# Minibinder substitutions against a Clostridium acetyltransferase domain protein

Target, an acetyltransferase domain protein from Clostridium: MRSEIKLLPINAKSQSIFKNLMTLYLHDLSEFADDLKINSEGLFEYDGIEYYFKDENLKPFFIYVNADIAGFVLLNSGRYVPENIDYSVHELFLMKAYRKKGIASIVVEKLFQLYKGNYKVVQLYHNTPAINFWRNFYKKSSINYEEFEEMIDGQKGIFQIFSVI

Starting 88-residue minibinder: SLLELLRDIKNYKKLIKELEKEYKKFKKKLGDDEEAKKLLKEMKEEGEIAKDLVNAKFSRSYSSMAGYLSYHAIKNIEKLEKIAEKNK

The two are predicted to dock like this:
């Protein structure tokens, strides 16, 4: 219990920090999605990011390890998820220094304590680290899930549907 | 049908244009109906957001959101049709 892990809502005053972290995340994701391109300033853009500050159904959180921002998580709900789904962990990012230390599992556990319901989570087909994280998380948490492959925008995705009680 | 357009992202720009047409029709017909006002507001917002997402450079990561918003708008059309039938 030496490190304290917190989820804190990202407010509009912290948009620039969030956008900078997003560029780091999209760089990592570009390993698995070969059509991600940088803009004329050399930055990856996450179009629609401003809606996370305008809509209650789009919930952005910073991940803190003690006093340091270690990443972010995006929780989508309402009209941004399928019918009969309550939530999706839409994006989950930790900076490399915070990986492989159990932090992502603690983050998901904290979300699941706060937001009970039916979930759908999606990973890009070639994003083996993300797929393995979620499969291992479900196993360790004794969560029963259904897993499917589905084409999304001409790319194959892997998704899981499960309930958090 | 509009739901069939959801199966392929290539159709999403067409789908969004069709949803805008439906919004305008029901805005004219039911714009003063209190029950319809919320549904129409949601459709307008959903259409604007979905349009931004399908035109984004990073659209493949957001296409599911655009699809889910469009699905919700299609369901609101069904509700508006029922209101219109009641109002005759």
């Amino acid at each position: 219990m030496r490190s304290e892990i917190k989820l804190l809502p990202i407010n509009a005053k912290s948009q620039s920090i969030f956008k900078n972290l997003m560029t780091l995340y999209l760089h990592d994701l570009s390993e698995f999605a070969d059509d991600l391109k940088i803009n004329s300033e050399g930055l990856f853009e996450y179009d629609g990011i401003e809606y996370y500050f305008k809509d209650e159904n789009l919930k952005p959180f910073f991940i803190y390890v003690n006093a340091d921002i270690a990443g972010f998580v995006l929780l989508n709900s309402g009209r941004y998820v399928p019918e009969n789904i309550d939530y999706s962990v839409h994006e989950l990012f930790l900076m490399k220094a915070y990986r492989k230390k159990g932090i992502a599992s603690i983050v998901v556990e904290k979300l699941f304590q706060l937001y009970k319901g039916n979930y759908k989570v999606v990973q890009l087909y070639h994003n083996t680290p993300a797929i393995n994280f979620w499969r291992n998380f479900y196993k360790k948490s004794s969560i029963n899930y259904e897993e499917f492959e589905e084409m999304i925008d001409g790319q194959k995705g892997i998704f899981q549907i499960f309930s958090v009680i | 049908s509009l739901l069939e357009l959801l199966r392929d992202i290539k159709n999403y720009k067409k789908l969004i244009k069709e949803l805008e047409k439906e919004y305008k029709k029901f805005k004219k017909k039911l714009g003063d109906d209190e029950e319809a006002k919320k549904l129409l507001k949601e459709m307008k917002e959903e259409g604007e957001i979905a349009k931004d997402l399908v035109n984004a450079k990073f659209s493949r990561s957001y296409s599911s959101m655009a699809g889910y918003l469009s699905y919700h708008a299609i369901k609101n059309i069904e509700k508006l049709e029922k209101i219109a039938e009641k109002n005759k």

The site consists mostly of target loops. Target Tyr51, Leu58 and Tyr80 offer a hydrophobic surface beside the positively charged target Arg79, and the binder's third and fourth helices lie against this region. The loop joining those helices faces the acidic target residues Asp35, Asp47 and Asp153.

Every structure and effect on binding here is computed, so each is a plausible guess and none is a measurement. Each candidate is built on and compared with the incumbent, the best design so far. Residues belong to the binder unless marked as the target's.

## Valine in place of Ile49, threonine in place of Asp52, proline in place of Leu69

This candidate underperforms the starting design by a wide margin in silico and has no reliable pose. In the incumbent, Ile49 and Leu69 rest against target Tyr80, and Asp52 hydrogen-bonds to target Tyr51. Proline may disrupt the fourth helix, but its effect cannot be separated from the others.

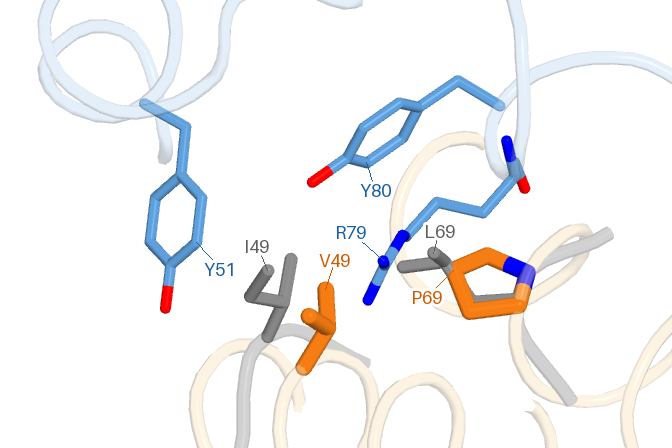
The Val49 and Pro69 substitutions, with old side chains gray, new ones orange, and target Tyr51, Arg79 and Tyr80 blue. Here and below, any dashes link polar atoms that lie close in one sampled model; the text follows the consensus of the predictions, so the two can differ.

## Leucine in place of Gly47, isoleucine in place of Ser59, proline in place of Tyr62

Computed binding is essentially unchanged, and the incumbent stays. Proline gives up the tyrosine's packing against target Tyr46 and Asp47, Ile59 only grazes the target, and Leu47 makes no lasting contact. Phe58 gains packing against target Ile38 and Asn39, which may offset the losses.

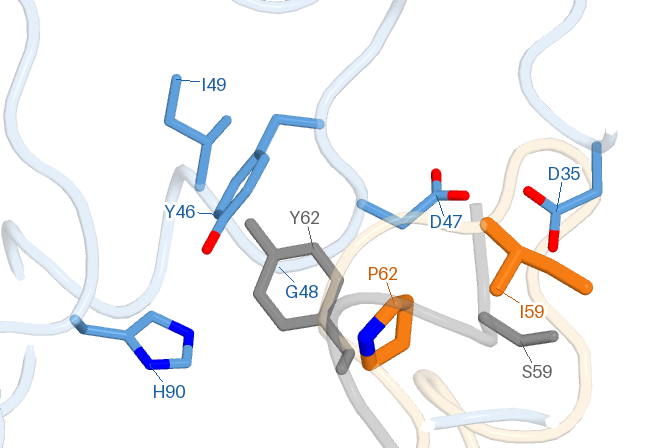
The Pro62 and Ile59 substitutions near target Asp35, Tyr46 and Asp47.

## Lysine in place of Arg60

The calculation is indifferent, and the substitution is not kept. Arginine forms a salt bridge with target Asp35 and also reaches target Asp153 and Gln155. Lysine retains only packing against target Asp35, suggesting that the other contacts are dispensable.

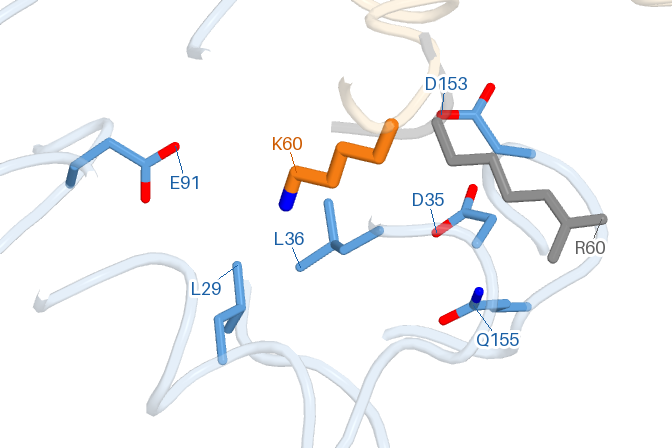
Lysine in place of Arg60, near target Asp35, Asp153 and Gln155.

## Isoleucine in place of Met65

The predicted loss is large. Methionine nestles against target Leu58, Tyr80 and His90, whereas the candidate cannot be placed with confidence. Both side chains are hydrophobic, so shape may matter here: isoleucine is shorter and branches close to the backbone.

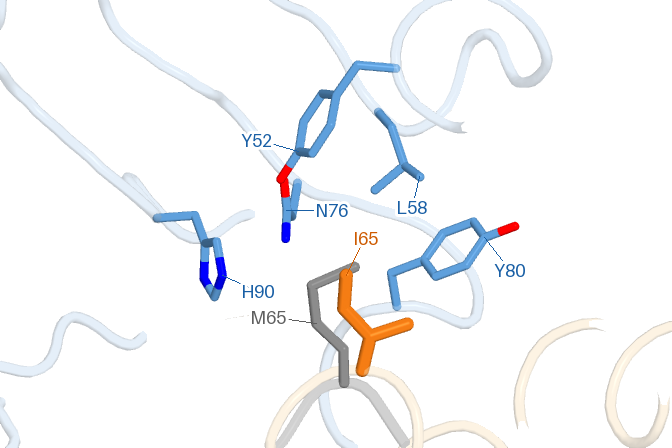
Isoleucine in place of Met65, near target Leu58, Tyr80 and His90.

## Isoleucine in place of Glu42

Computed binding goes down. Either side chain only brushes target Arg79, so direct contacts do not explain the result. Losing a negative charge near that arginine may contribute.

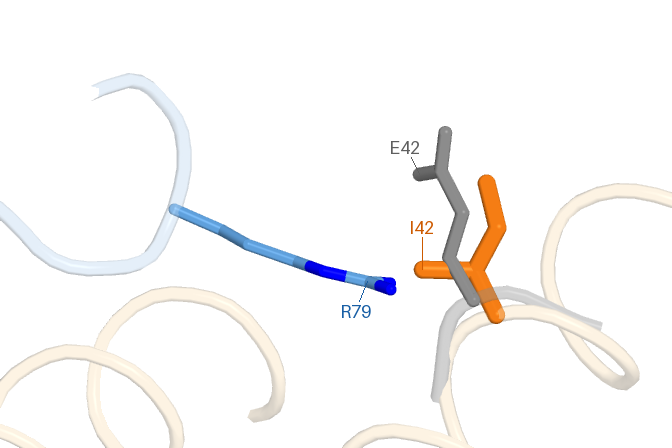
Isoleucine in place of Glu42, beside target Arg79.

## Histidine in place of Ala56, asparagine in place of Tyr71, aspartate in place of His72

This combination is disfavored by the calculation, and its pose is uncertain. In the incumbent, Ala56 touches target Asp47, Tyr71 hydrogen-bonds to target Glu83, and His72 leans on target Arg79. Disturbing any of these could be responsible.

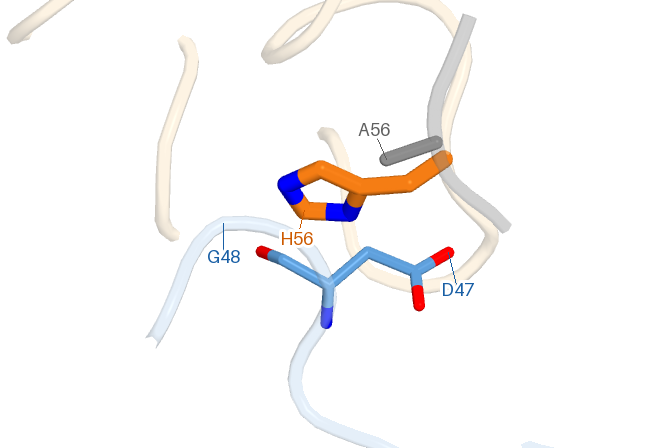
Histidine in place of Ala56, near target Asp47 and Gly48.

## Tyrosine in place of Arg60

Predicted binding holds about level, leaving the incumbent in place. Tyrosine trades the salt bridge with target Asp35 for packing against target Leu29 and Leu124, while Ser59 gains hydrogen bonds to target Asp35 and Asp153. Position 60 appears to tolerate quite different chemistry.

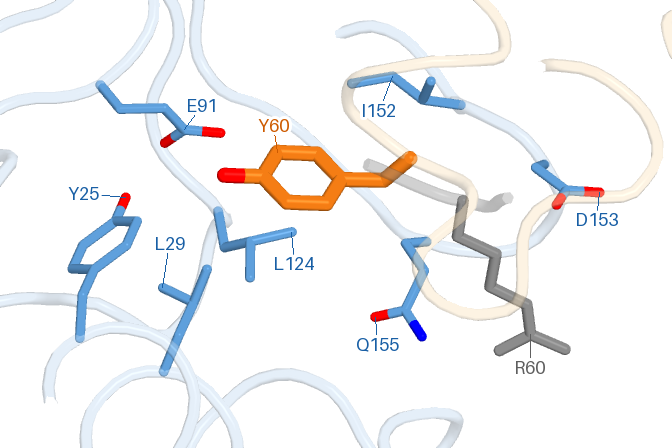
Tyrosine in place of Arg60, near target Leu29, Leu124 and Asp153.

## Glycine in place of Ala56, lysines in place of Arg60 and Ser61

This candidate outperforms the starting design in silico and becomes the incumbent, carrying all three substitutions forward. The new residues make only glancing contacts, but Phe58 now meets target Ile38 and Asn39, and the Ser59 backbone hydrogen-bonds to target Asp47. Glycine may let the loop settle differently, and lysines suit the acidic surroundings. Lys60 alone is neutral, so the gain presumably involves the other substitutions or the combination.

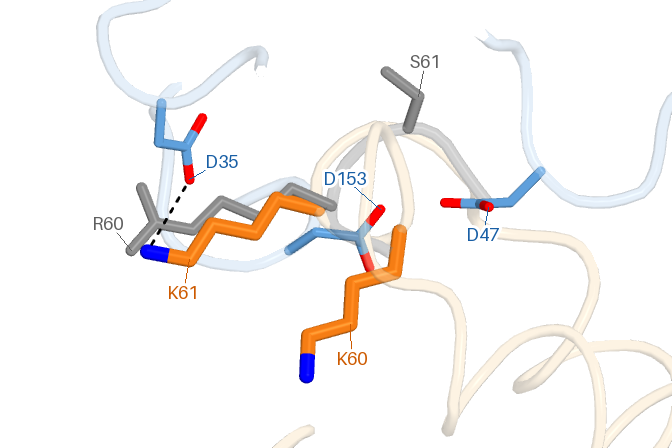
The Lys60 and Lys61 substitutions near target Asp35, Asp47 and Asp153, with the old binder laid onto the new pose.

## Isoleucine in place of Phe58, methionine in place of Lys61, lysine in place of Leu69

Computed binding falls sharply, and no dependable pose emerges. The incumbent's Phe58 lies across target Lys37, Ile38, Asn39 and Glu45, while Leu69 contacts target Arg79 and Tyr80. Losing the ring, removing the charge at 61 or bringing lysine near the target arginine could each hurt.

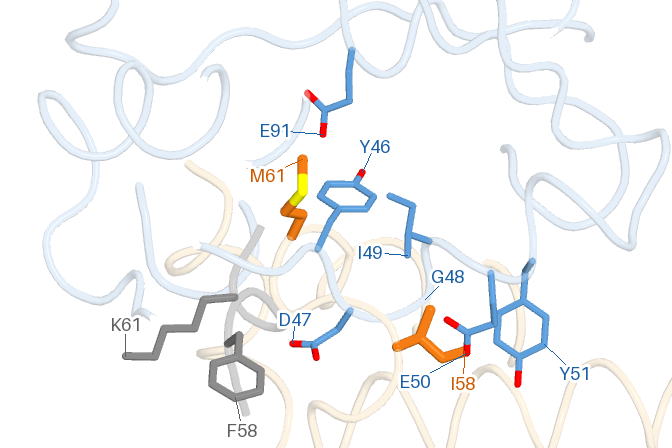
The Ile58 and Met61 substitutions, laid onto the earlier design's pose near target Tyr46, Asp47 and Glu91.

## Alanine in place of Ser63

The calculation strongly disfavors this substitution. The hydrogen bond from the Ser63 backbone to target Asp153 disappears, the pose shifts, and Phe58 leaves target Lys37, Ile38 and Asn39. Since alanine lacks only the hydroxyl, that group may help hold the loop's shape.

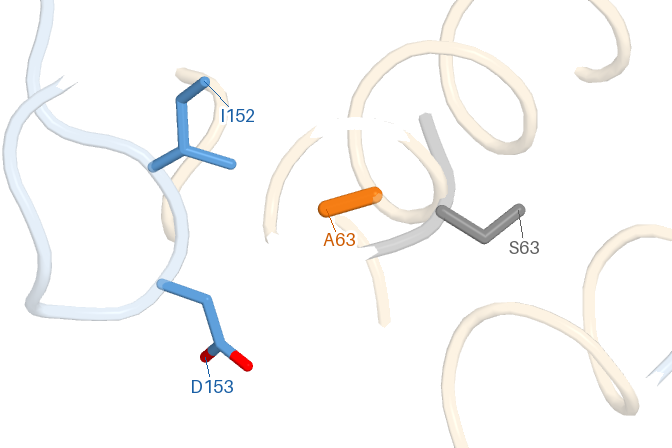
Alanine in place of Ser63, beside target Ile152 and Asp153.

## Aspartate in place of Glu45, phenylalanine in place of Ile49, histidine in place of Asp52

A large predicted loss follows, with no trustworthy pose. In the incumbent, Glu45 pairs with target Arg79, Ile49 fits against target Tyr51 and Tyr80, and Asp52 hydrogen-bonds to target Tyr51. A shorter acid may lack reach and the rings may crowd the target tyrosines, though no substitution is tested alone.

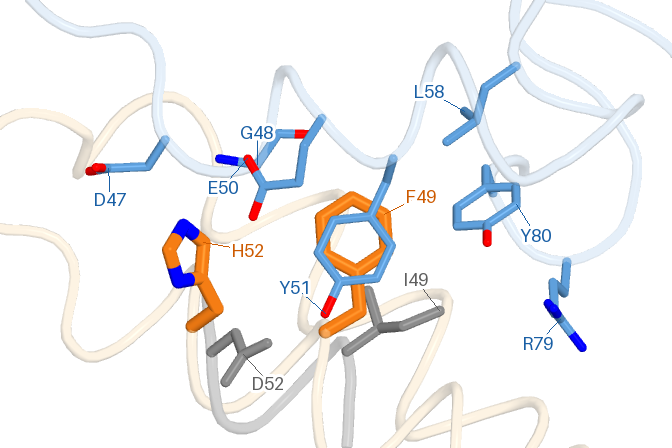
The Phe49 and His52 substitutions near target Tyr51, Arg79 and Tyr80.

## Glutamate in place of Phe58

The candidate underperforms in silico. Glutamate loses the ring's broad packing and only skims target Asp35, and the backbones of residues 58 and 59 no longer bond to target Asp47. The missing aromatic surface is a likely cause, perhaps compounded by repulsion from the target's acids.

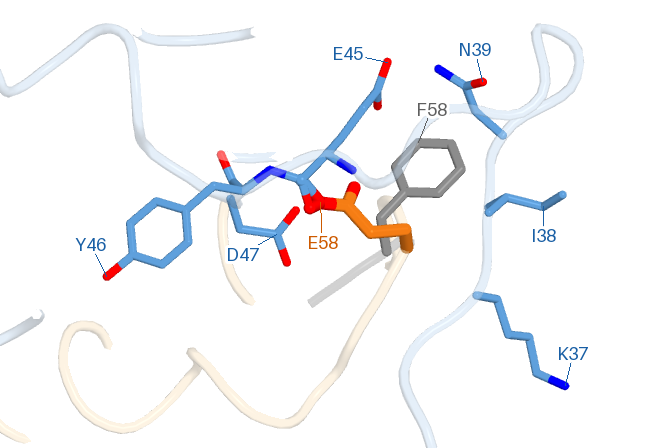
Glutamate in place of Phe58, near target Lys37, Ile38, Asn39 and Glu45.

## Tryptophan in place of Glu46, histidine in place of Gly56, arginine in place of Phe58

Together these bring a predicted loss. Trp46 still contacts target Arg79, but the salt bridge from Glu45 to that arginine is gone. His56 and Arg58 both touch target Asp47, yet Arg58 does not reproduce the phenylalanine's packing. Either lost interaction could matter.

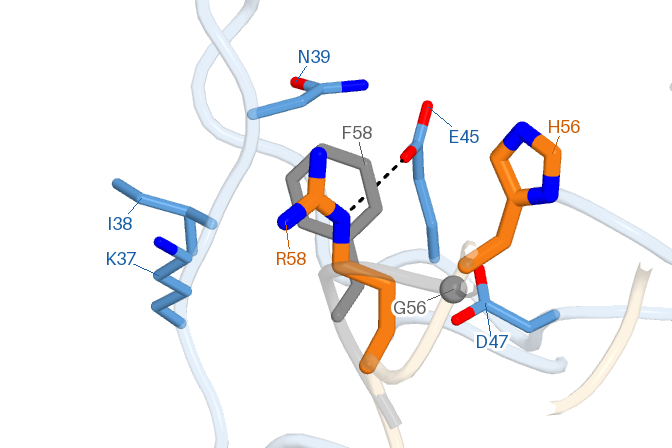
The Arg58 and His56 substitutions near target Ile38, Asn39 and Asp47.

## Threonine in place of Lys57, valine in place of Met65, tyrosine in place of Lys75

Computed binding drops steeply, and the binder's placement is unresolved. In the incumbent, Lys57 bonds to target Asp47 through its backbone, and Lys75 hardly reaches target Glu83. Valine may fill methionine's hydrophobic site poorly, echoing the isoleucine result, but the other substitutions could share the blame.

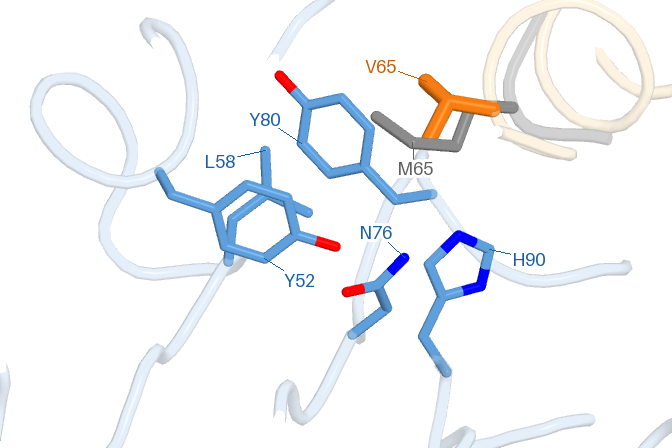
Valine in place of Met65, near target Leu58, Tyr80 and His90.

## Lysine in place of Asn76

The predicted gain is large, and this candidate becomes the incumbent. Neither residue at this fourth-helix position makes a persistent target contact. Phe58 adds packing against target Asp47, but the contacts do not explain so large an effect. Longer-range attraction to the acidic site or lysine's greater preference for helices might contribute.

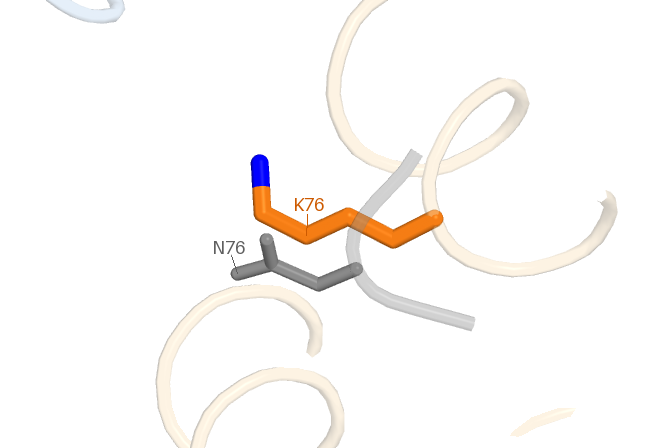
Lysine in place of Asn76, with no target residue close enough to draw.

## Leucine in place of Lys29, asparagine in place of Phe58, isoleucine in place of Met65

Against the new incumbent, computed binding goes down. Asn58 hydrogen-bonds to the backbone of target Lys37, but its packing is limited to target Leu36. Ile65 keeps target Tyr80 and exchanges target Leu58 for target His90, so isoleucine can be accommodated in this setting. Leu29 has no steady contact, and no single cause is isolated.

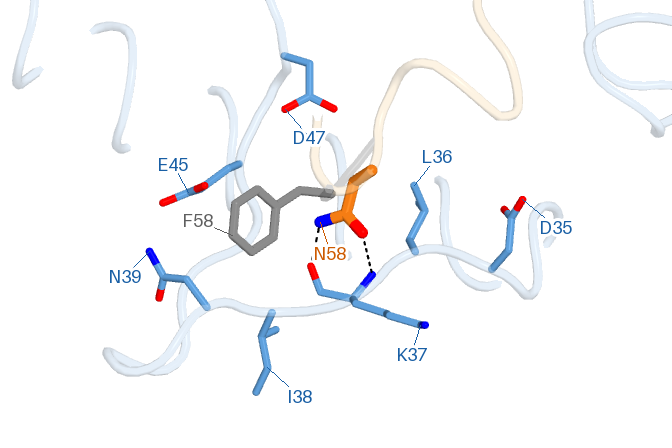
Asparagine in place of Phe58, near target Leu36, Lys37 and Asp47.

## Asparagine in place of Asp33, leucine in place of Val54, asparagine in place of Phe58

The calculation disfavors this candidate. Positions 33 and 54 have no stable target contact before or after. Asn58 bonds to the backbones of target Lys37 and Glu45, while Ser59 and Lys60 lose hydrogen bonds to target Asp47. The new polar contacts seem not to make up for the ring, although the accompanying substitutions may act indirectly.

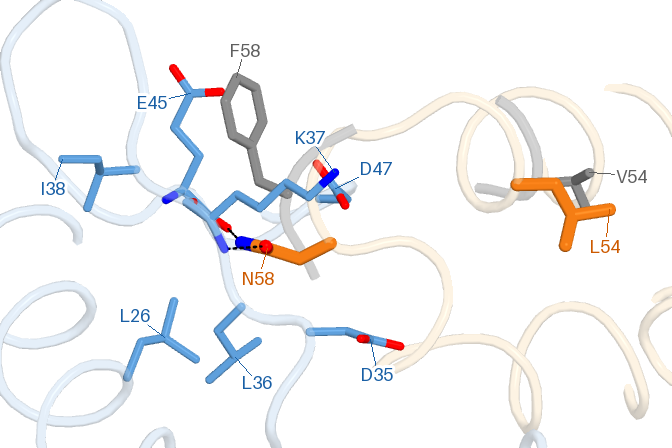
The Asn58 and Leu54 substitutions, with target Leu36, Lys37, Glu45 and Asp47.

## The final design and what the target wants

The best design has glycine in place of Ala56 and lysines in place of Arg60, Ser61 and Asn76. It far outperforms the start in silico, with a confidently predicted interface.

Final sequence: SLLELLRDIKNYKKLIKELEKEYKKFKKKLGDDEEAKKLLKEMKEEGEIAKDLVNGKFSKKYSSMAGYLSYHAIKKIEKLEKIAEKNK

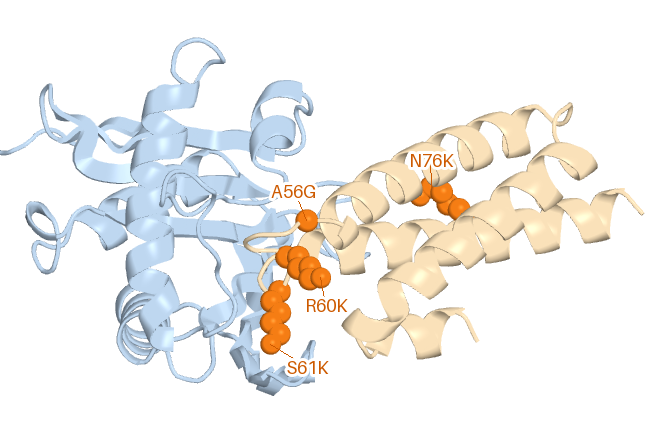
The final complex, with the target pale blue, the binder pale orange and side chains that differ from the start as orange spheres.

On the helices, the predictions favor hydrophobic cover for target Tyr80 and its neighbors from Ile49, Tyr68, Leu69 and a long, unbranched Met65. Around that patch they favor acids: Glu42 and Glu45 near target Arg79, and Asp52 bonding to target Tyr51. Of these, only Met65 and Glu42 are tested individually.

In the loop, they favor aromatic Phe58 against target Lys37 through Asn39, serine at 63, and a backbone that hydrogen-bonds to target Asp47. In the final model, Lys61 pairs with target Asp35 and Asp153, and Tyr62 packs broadly, although an earlier candidate loses that tyrosine at no net cost. Position 60 is permissive, and lysine at 76 is strongly favored without steady contact.

The calculations argue against polar or charged replacements for Phe58, short branched residues at 65, and removing the Ser63 hydroxyl. Less directly, they also discourage proline or lysine at 69.